# Mutating a minibinder against a Helicobacter DUF302 protein

The binder covers a mostly helical surface of a DUF302 domain-containing protein from an unclassified Helicobacter, where aromatic and aliphatic side chains lie among asparagines and charged residues. All structures here, and all verdicts on binding, come from computation rather than measurement.

Target sequence: MRMLKALIIGLFIWQGMAMANDFTPKYDLLVKKSNKSFEDTYNALVNFLKAKDIPIFADIDHKQNAVDVKLELNPTRVVIFGNPKVGTFLMQDNQEIAFELPLRMSIWQDSKGQVFVAVNDMKKLQKIYNLKNQKVVDNISTFLTNLVNEVTK

Starting binder, 65 residues: MKNVSKELRDEYYYIARNAKNYTKKDLKELEKSLNIPELQEFYLIFLEVGVEQGDPFLFYKYFSP

Computed backbone of the complex, before any changes:
Amino acid sequence: MRMLKALIIGLFIWQGMAMANDFTPKYDLLVKKSNKSFEDTYNALVNFLKAKDIPIFADIDHKQNAVDVKLELNPTRVVIFGNPKVGTFLMQDNQEIAFELPLRMSIWQDSKGQVFVAVNDMKKLQKIYNLKNQKVVDNISTFLTNLVNEVTK
Amino acid sequence: MKNVSKELRDEYYYIARNAKNYTKKDLKELEKSLNIPELQEFYLIFLEVGVEQGDPFLFYKYFSP
Repeated sequence: MRMLKALIIGLFIWQGMAMANDFTPKYDLLVKKSNKSFEDTYNALVNFLKAKDIPIFADIDHKQNAVDVKLELNPTRVVIFGNPKVGTFLMQDNQEIAFELPLRMSIWQDSKGQVFVAVNDMKKLQKIYNLKNQKVVDNISTFLTNLVNEVTK
Repeated sequence: MKNVSKELRDEYYYIARNAKNYTKKDLKELEKSLNIPELQEFYLIFLEVGVEQGDPFLFYKYFSP
């Protein structure tokens, strides 16, 4: 009985801790450290989105924008992407989530040279916006976490 | 939702679970043929099947905008 309880608890903890250890919740985001350089992380993202025929709506180079106005910033980039055939289901539940759409990934390099990415935490957005369509929420959540894993390998 | 029969939903599950047996053109022609309730159910089933199969990108392979 005690050994079986420990096995079951260990399995659930391992699964939950593996996802939590791979991703750090922050605000309404999930953050993960990249094993690639900033440029390679960015290129992996764009190449993956293109290979999957996922539209890129905006590509915002915050560092270049800062340089253009004579300010300093470590590498920081935001790519905004999505598909209205999917995002519309979220807005059917609550039009106010349009503020969060299209989804995006931010990529930045900190002062120690370490590279990170962030995506929306769909579980938090589901709670905030009272989203009801579990099929869509589950797909987008898994989509974003798998995308980050591919980009940061 | 009463607009899409169980028989049609079962067919949509079959198509999504066997999507590799269809071309992108085949699935685009089906997409065009569906009315709004049918199309919404068809999309939702592909999104669900993608998660079920561990391929959340399944939908995007066939139904880019």

The binder makes contact mainly through helices 3 and 4 and the adjoining loops. Every mutation is in the binder, and each mutant is compared with the parent, the best design up to that point.

## Leucine 47 to tryptophan

Q: Could leucine 47 to tryptophan boost affinity for the target?

A: No, it is predicted to reduce binding. Leu47, in helix 3, rests against target Val86, Phe89 and Asn139, with a backbone hydrogen bond to Asn139. Tryptophan reaches target Val136 and Ile140 but gives up Phe89 and that bond. Binder Val51 gains target Thr142, while binder Pro56 loses its hold on Phe143 and its bond to Asn139. The bulky ring seems to unsettle its neighbours.

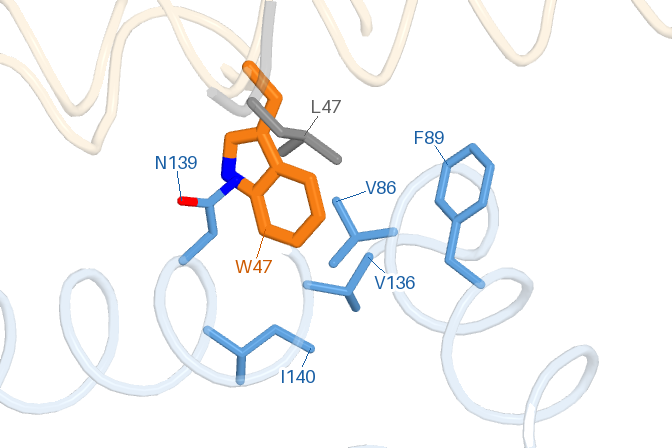
Leucine 47 (gray) to tryptophan (orange), with target Val86, Phe89, Val136, Asn139 and Ile140 (blue). Here and below, any dashes link polar atoms that lie close in one sampled model; some don't hold up in repeat predictions, and the text doesn't count them.

## Proline 56 to aspartate

Q: Does proline 56 to aspartate weaken or strengthen binding?

A: It greatly weakens predicted binding. Pro56, in the loop before helix 4, lies against target Thr142, Phe143 and Asn146, and has a backbone hydrogen bond to Asn139. The mutant yields no reliable complex. A charge beside Phe143 is probably costly, as is losing proline's rigidity.

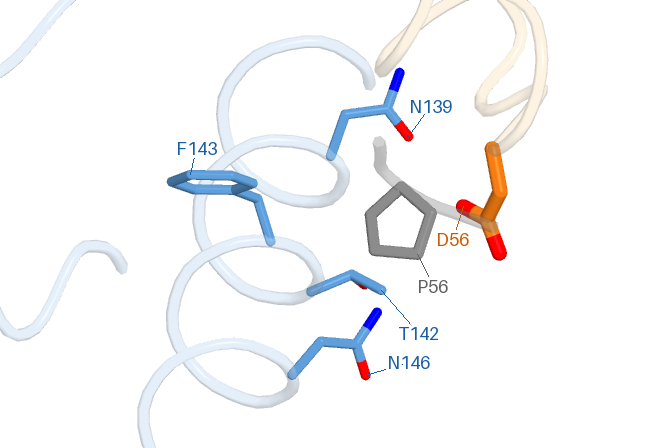
Proline 56 to aspartate, with target Asn139, Thr142, Phe143 and Asn146.

## Proline 56 to glutamine

Q: Suppose proline 56 to glutamine were present. Would the binder be poorer?

A: Yes, far poorer in the model. Again no dependable complex emerges. Glutamine is neutral, so charge cannot be the whole problem; this spot likely needs proline's compact, nonpolar ring.

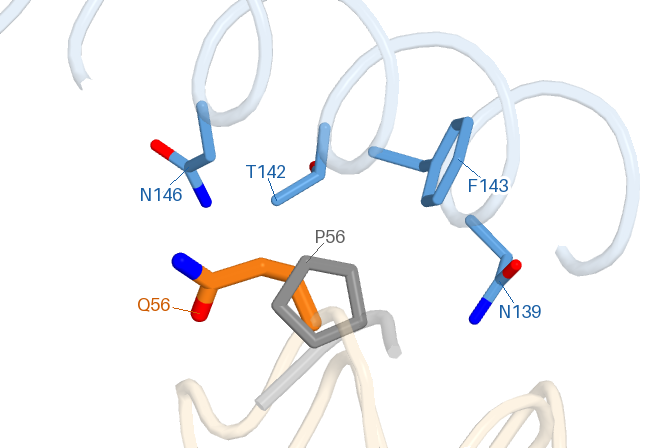
Proline 56 to glutamine, with target Asn139, Thr142, Phe143 and Asn146.

## Glutamine 40 to glutamate

Q: What consequence does glutamine 40 to glutamate have for binding?

A: Predicted binding becomes stronger, and this mutant becomes the parent. Both side chains, in helix 3, touch target Phe89 and hydrogen-bond to Gln92, so the contacts do not explain the gain. Perhaps the carboxylate accepts that bond better.

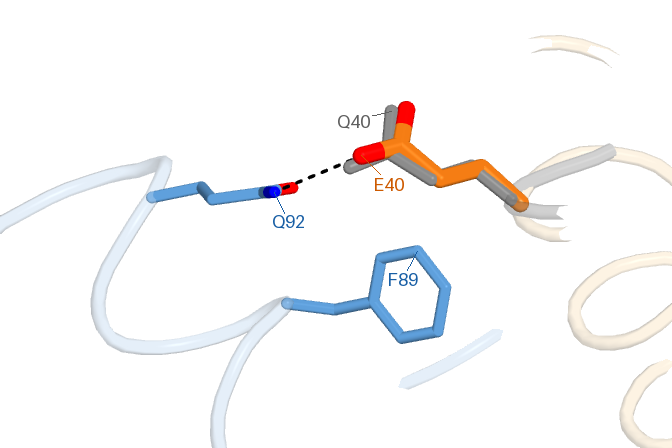
Glutamine 40 to glutamate, with target Phe89 and Gln92.

## Valine 51 to lysine

Q: Is binding gained or reduced with valine 51 to lysine?

A: Reduced, by prediction. Val51, in helix 3, sits against target Asn139; lysine trades this for a salt bridge to Asp138. Binder Leu47 picks up target Val136 but loses Val86 and its backbone bond to Asn139. The ion pair apparently cannot repay the disturbed packing.

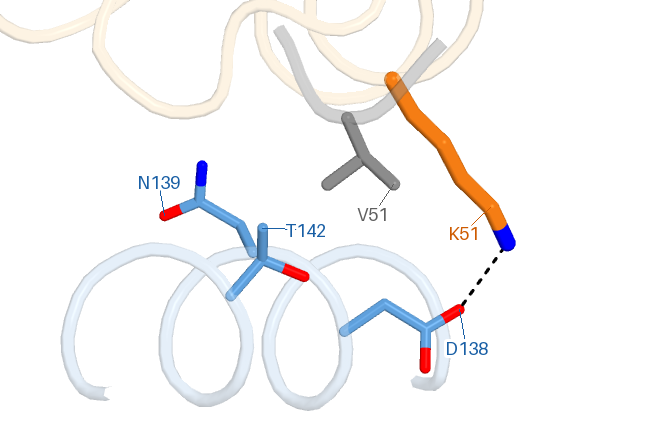
Valine 51 to lysine, with target Asp138, Asn139 and Thr142.

## Lysine 24 to glutamate, phenylalanine 59 to tyrosine

Q: Would you keep or drop a mutant with lysine 24 to glutamate and phenylalanine 59 to tyrosine?

A: Drop it; predicted binding suffers badly. In the parent, Lys24 of helix 2 pairs with target Asp53, and Phe59 of helix 4 leans on target Lys85 and Val86. The mutant cannot be placed with confidence. Charge repulsion or a buried hydroxyl could be responsible, but the two are not separated.

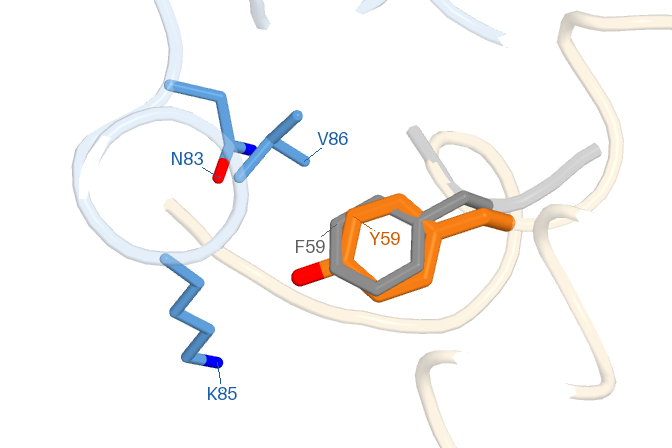
Phenylalanine 59 to tyrosine, with target Asn83, Lys85 and Val86.

## Glutamate 41 to lysine, leucine 47 to isoleucine

Q: Could glutamate 41 to lysine with leucine 47 to isoleucine boost affinity?

A: No, predicted binding falls sharply. Glu41, in helix 3, only grazes target Lys135, while Leu47 now engages Val86 and Asn139. No trustworthy complex results, and this mutant alone cannot show which mutation matters.

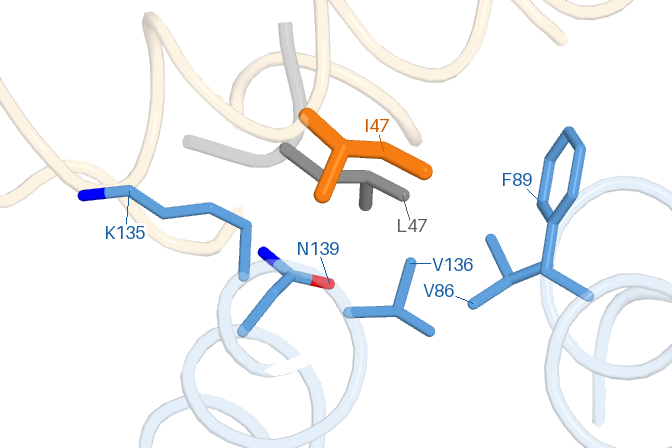
Leucine 47 to isoleucine, with target Val86, Phe89, Lys135, Val136 and Asn139.

## Leucine 47 to isoleucine

Q: Does leucine 47 to isoleucine alone weaken or strengthen binding?

A: It severely weakens modelled binding. The interface again becomes uncertain, so this mutation suffices without Lys41. Isoleucine matches leucine in size but branches nearer the backbone, which suggests that shape matters beside target Val86 and Asn139.

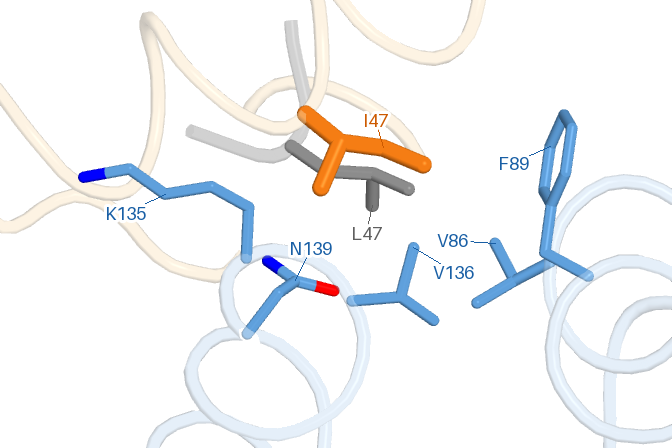
Leucine 47 to isoleucine alone, with target Val86, Phe89, Lys135, Val136 and Asn139.

## Phenylalanine 59 to proline

Q: Suppose phenylalanine 59 to proline were present. Would the binder be poorer?

A: Yes, it is expected to be much poorer. Its position on the target is left unresolved. Proline removes the ring that covers target Lys85 and Val86, and may also distort helix 4.

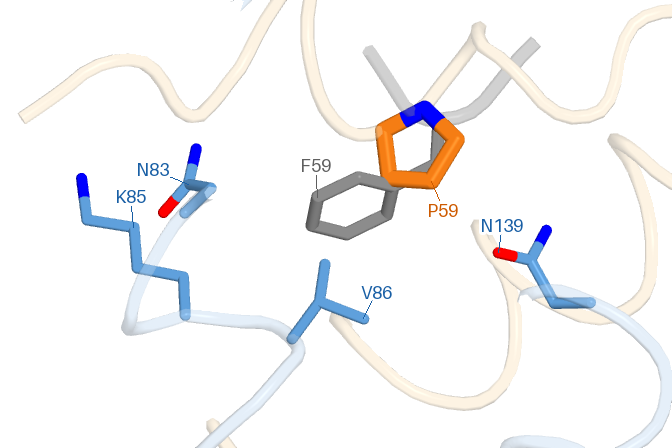
Phenylalanine 59 to proline, with target Asn83, Lys85, Val86 and Asn139.

## Leucine 44 to phenylalanine

Q: What consequence does leucine 44 to phenylalanine have?

A: Computed binding becomes much weaker. Leu44, in helix 3, touches target Phe89. Phenylalanine keeps that contact and adds Val136, but binder Leu47 comes away from target Val86. The larger ring may wedge the helix out of place.

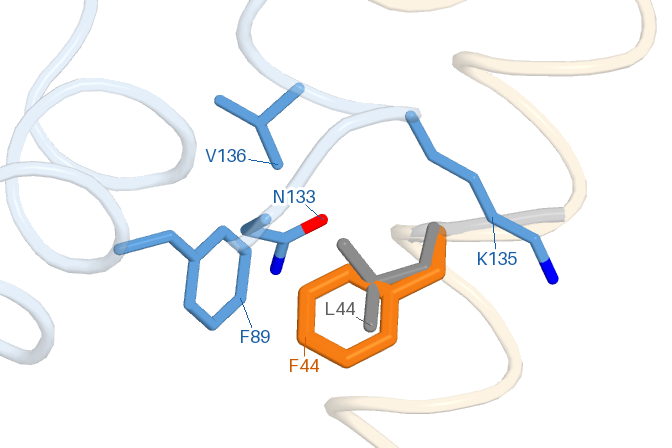
Leucine 44 to phenylalanine, with target Phe89, Asn133, Lys135 and Val136.

## Leucine 44 to phenylalanine, phenylalanine 63 to methionine

Q: Is binding gained or reduced with leucine 44 to phenylalanine plus phenylalanine 63 to methionine?

A: Heavily reduced, the model indicates. Phe63, in the closing loop, has a backbone hydrogen bond to target Asn83, but the mutant gives no credible complex. Phe44 is harmful alone, so all we learn of methionine is that it offers no rescue.

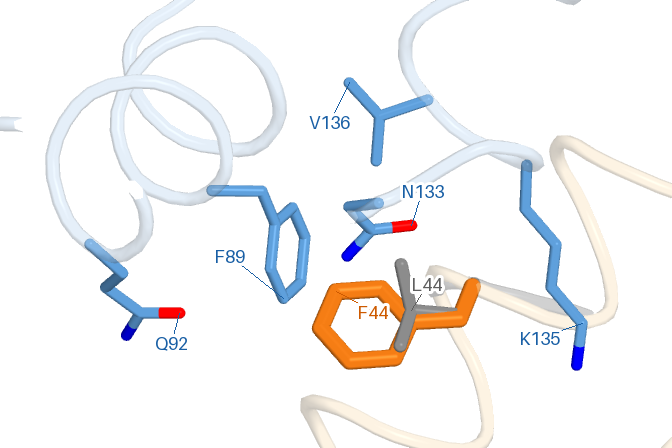
Leucine 44 to phenylalanine, laid onto the parent's pose, with target Phe89, Gln92, Asn133, Lys135 and Val136.

## Leucine 47 to tyrosine

Q: Would you keep or drop the leucine 47 to tyrosine mutant?

A: Drop it; predicted binding suffers greatly. No convincing fit is found. With tryptophan and isoleucine also losing, the space by target Val86 and Asn139 appears to suit leucine's particular shape.

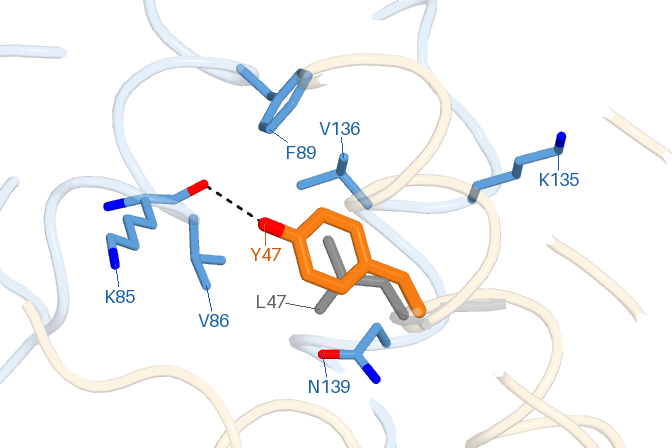
Leucine 47 to tyrosine, with target Lys85, Val86, Phe89, Lys135, Val136 and Asn139.

## Glutamate 40 to tyrosine, phenylalanine 63 to aspartate

Q: Could glutamate 40 to tyrosine with phenylalanine 63 to aspartate boost affinity?

A: No, a steep drop is predicted. The mutations replace the hydrogen-bond partner of target Gln92 and add a charge to the loop bonded to Asn83. Without a reliable complex or single mutants, neither can be singled out.

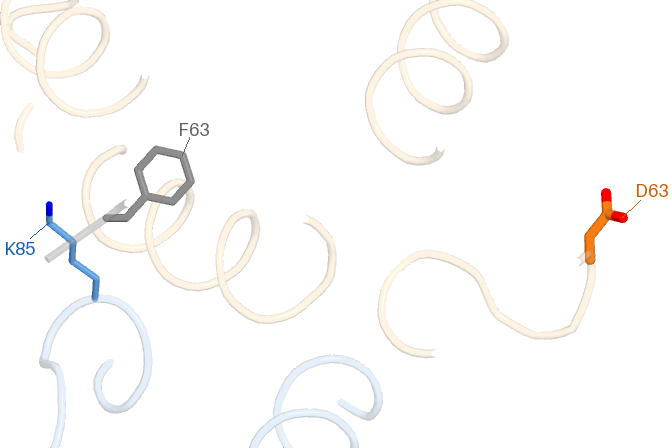
Phenylalanine 63 to aspartate, laid onto the parent's pose, with target Lys85.

## Tyrosine 12 to phenylalanine, leucine 27 to isoleucine

Q: Does tyrosine 12 to phenylalanine with leucine 27 to isoleucine weaken or strengthen binding?

A: It strengthens predicted binding, and both mutations join the parent. Neither position, in helices 1 and 2 respectively, steadily touches the target before or after, and binder Lys24 even loses its salt bridge to target Asp53. The contacts offer no explanation; the pair may improve the binder's own packing.

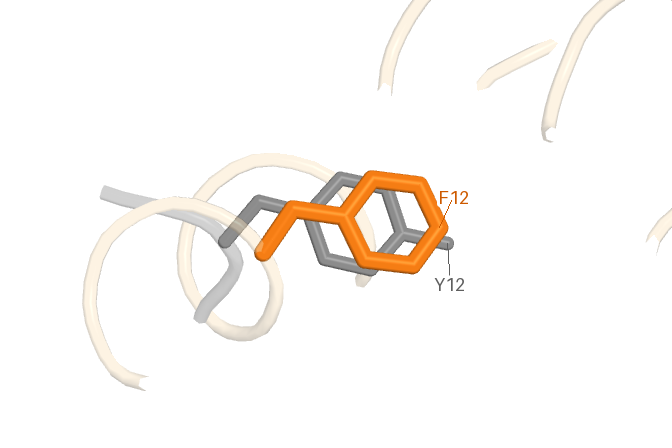
Tyrosine 12 to phenylalanine, with no target residue near enough to draw.

## Leucine 44 to valine

Q: Suppose leucine 44 to valine were present. Would the binder be poorer?

A: No, it is predicted to be better, and it becomes the parent. Valine retains target Phe89 and adds packing against Lys135. Given the result with phenylalanine, a smaller side chain plausibly lets helix 3 settle more snugly.

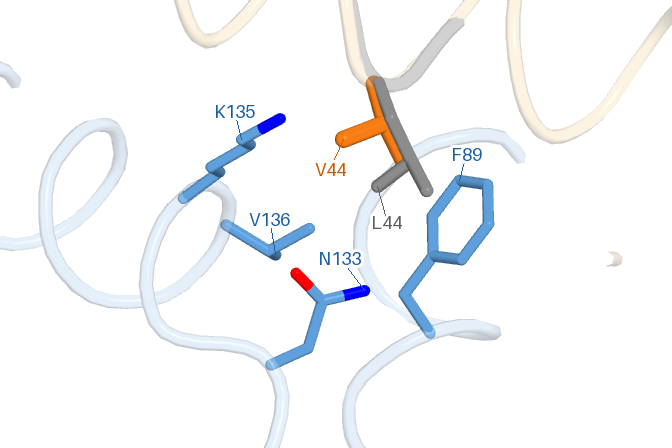
Leucine 44 to valine, with target Phe89, Asn133, Lys135 and Val136.

## Lysine 25 to glutamate

Q: What consequence does lysine 25 to glutamate have?

A: Essentially none for predicted binding, so the parent stays. Neither residue at this helix 2 position makes lasting contact with the target, which probably explains why reversing the charge is tolerated.

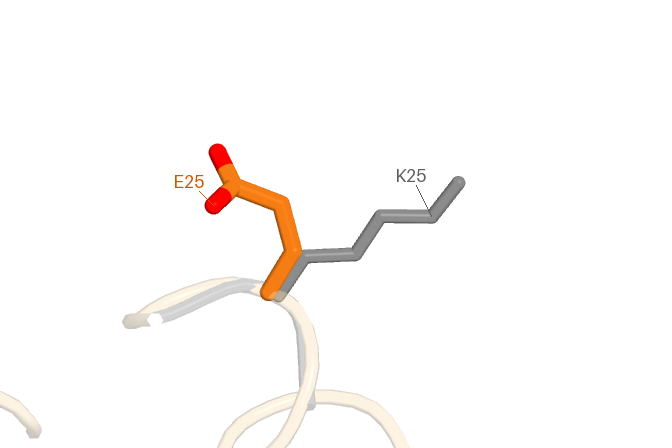
Lysine 25 to glutamate, with no target residue near enough to draw.

## Tyrosine 13 to phenylalanine, lysine 61 to glutamine

Q: Is binding gained or reduced with tyrosine 13 to phenylalanine plus lysine 61 to glutamine?

A: Greatly reduced, by prediction. Tyr13, in helix 1, hydrogen-bonds to target Lys135, and Lys61, in helix 4, brushes target Lys52. Neither replacement keeps a steady contact, and the binder shifts position. The missing hydroxyl is a plausible cause, though it is not tested alone.

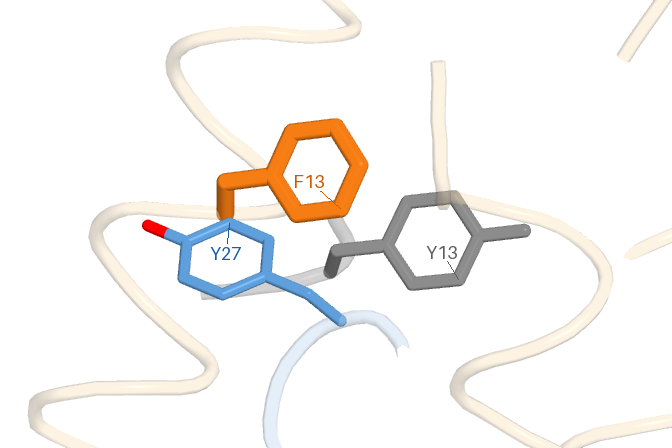
Tyrosine 13 to phenylalanine, the parent laid onto the new pose, with target Tyr27.

## Phenylalanine 42 to leucine

Q: Would you keep or drop the phenylalanine 42 to leucine mutant?

A: Either way; predicted binding hardly shifts, and the parent is retained. This helix 3 position has no persistent target contact with either residue. Binder Leu47 gains target Val136, without evident benefit.

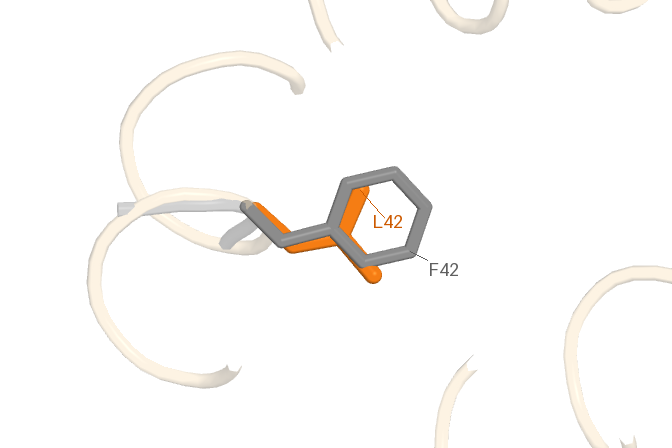
Phenylalanine 42 to leucine, with no target residue near enough to draw.

## What this target wants

The best design carries tyrosine 12 to phenylalanine, leucine 27 to isoleucine, glutamine 40 to glutamate and leucine 44 to valine. It is predicted to bind far better than the start, through a confidently modelled interface.

Final binder: MKNVSKELRDEFYYIARNAKNYTKKDIKELEKSLNIPELEEFYVIFLEVGVEQGDPFLFYKYFSP

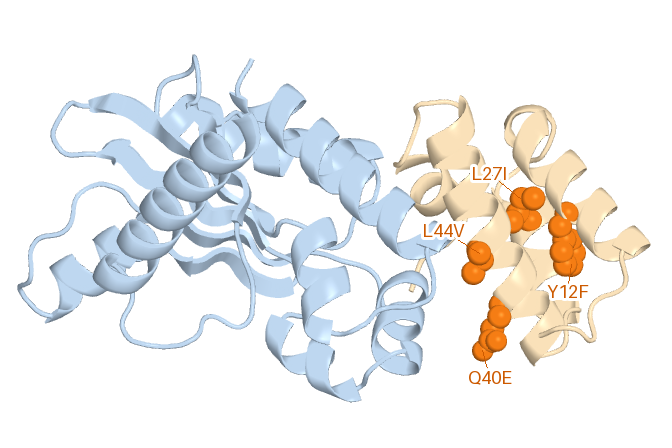
The final complex, target pale blue and binder pale orange, with side chains that differ from the start as orange spheres.

Along binder helix 3, the predictions favor glutamate at 40 facing target Gln92, a small hydrophobic residue at 44 against Phe89, leucine at 47 against Val86, and valine over lysine at 51 beside Asn139. They also favor proline at 56 against target Phe143 and retaining Phe59 over Lys85 and Val86.

Binder Phe57 and Tyr60, never mutated, cover the hydrophobic patch around target Ile54 and Phe143. Binder Glu31 pairs with target Lys85, binder Glu48 and Tyr13 hold Lys135, and the closing loop's backbone bonds to Asn83 and Lys85.

The predictions argue against aromatic rings at 44 or 47, isoleucine at 47, polar replacements at 56 and proline at 59. They reward no added contact that comes at the cost of Leu47's seat on the target.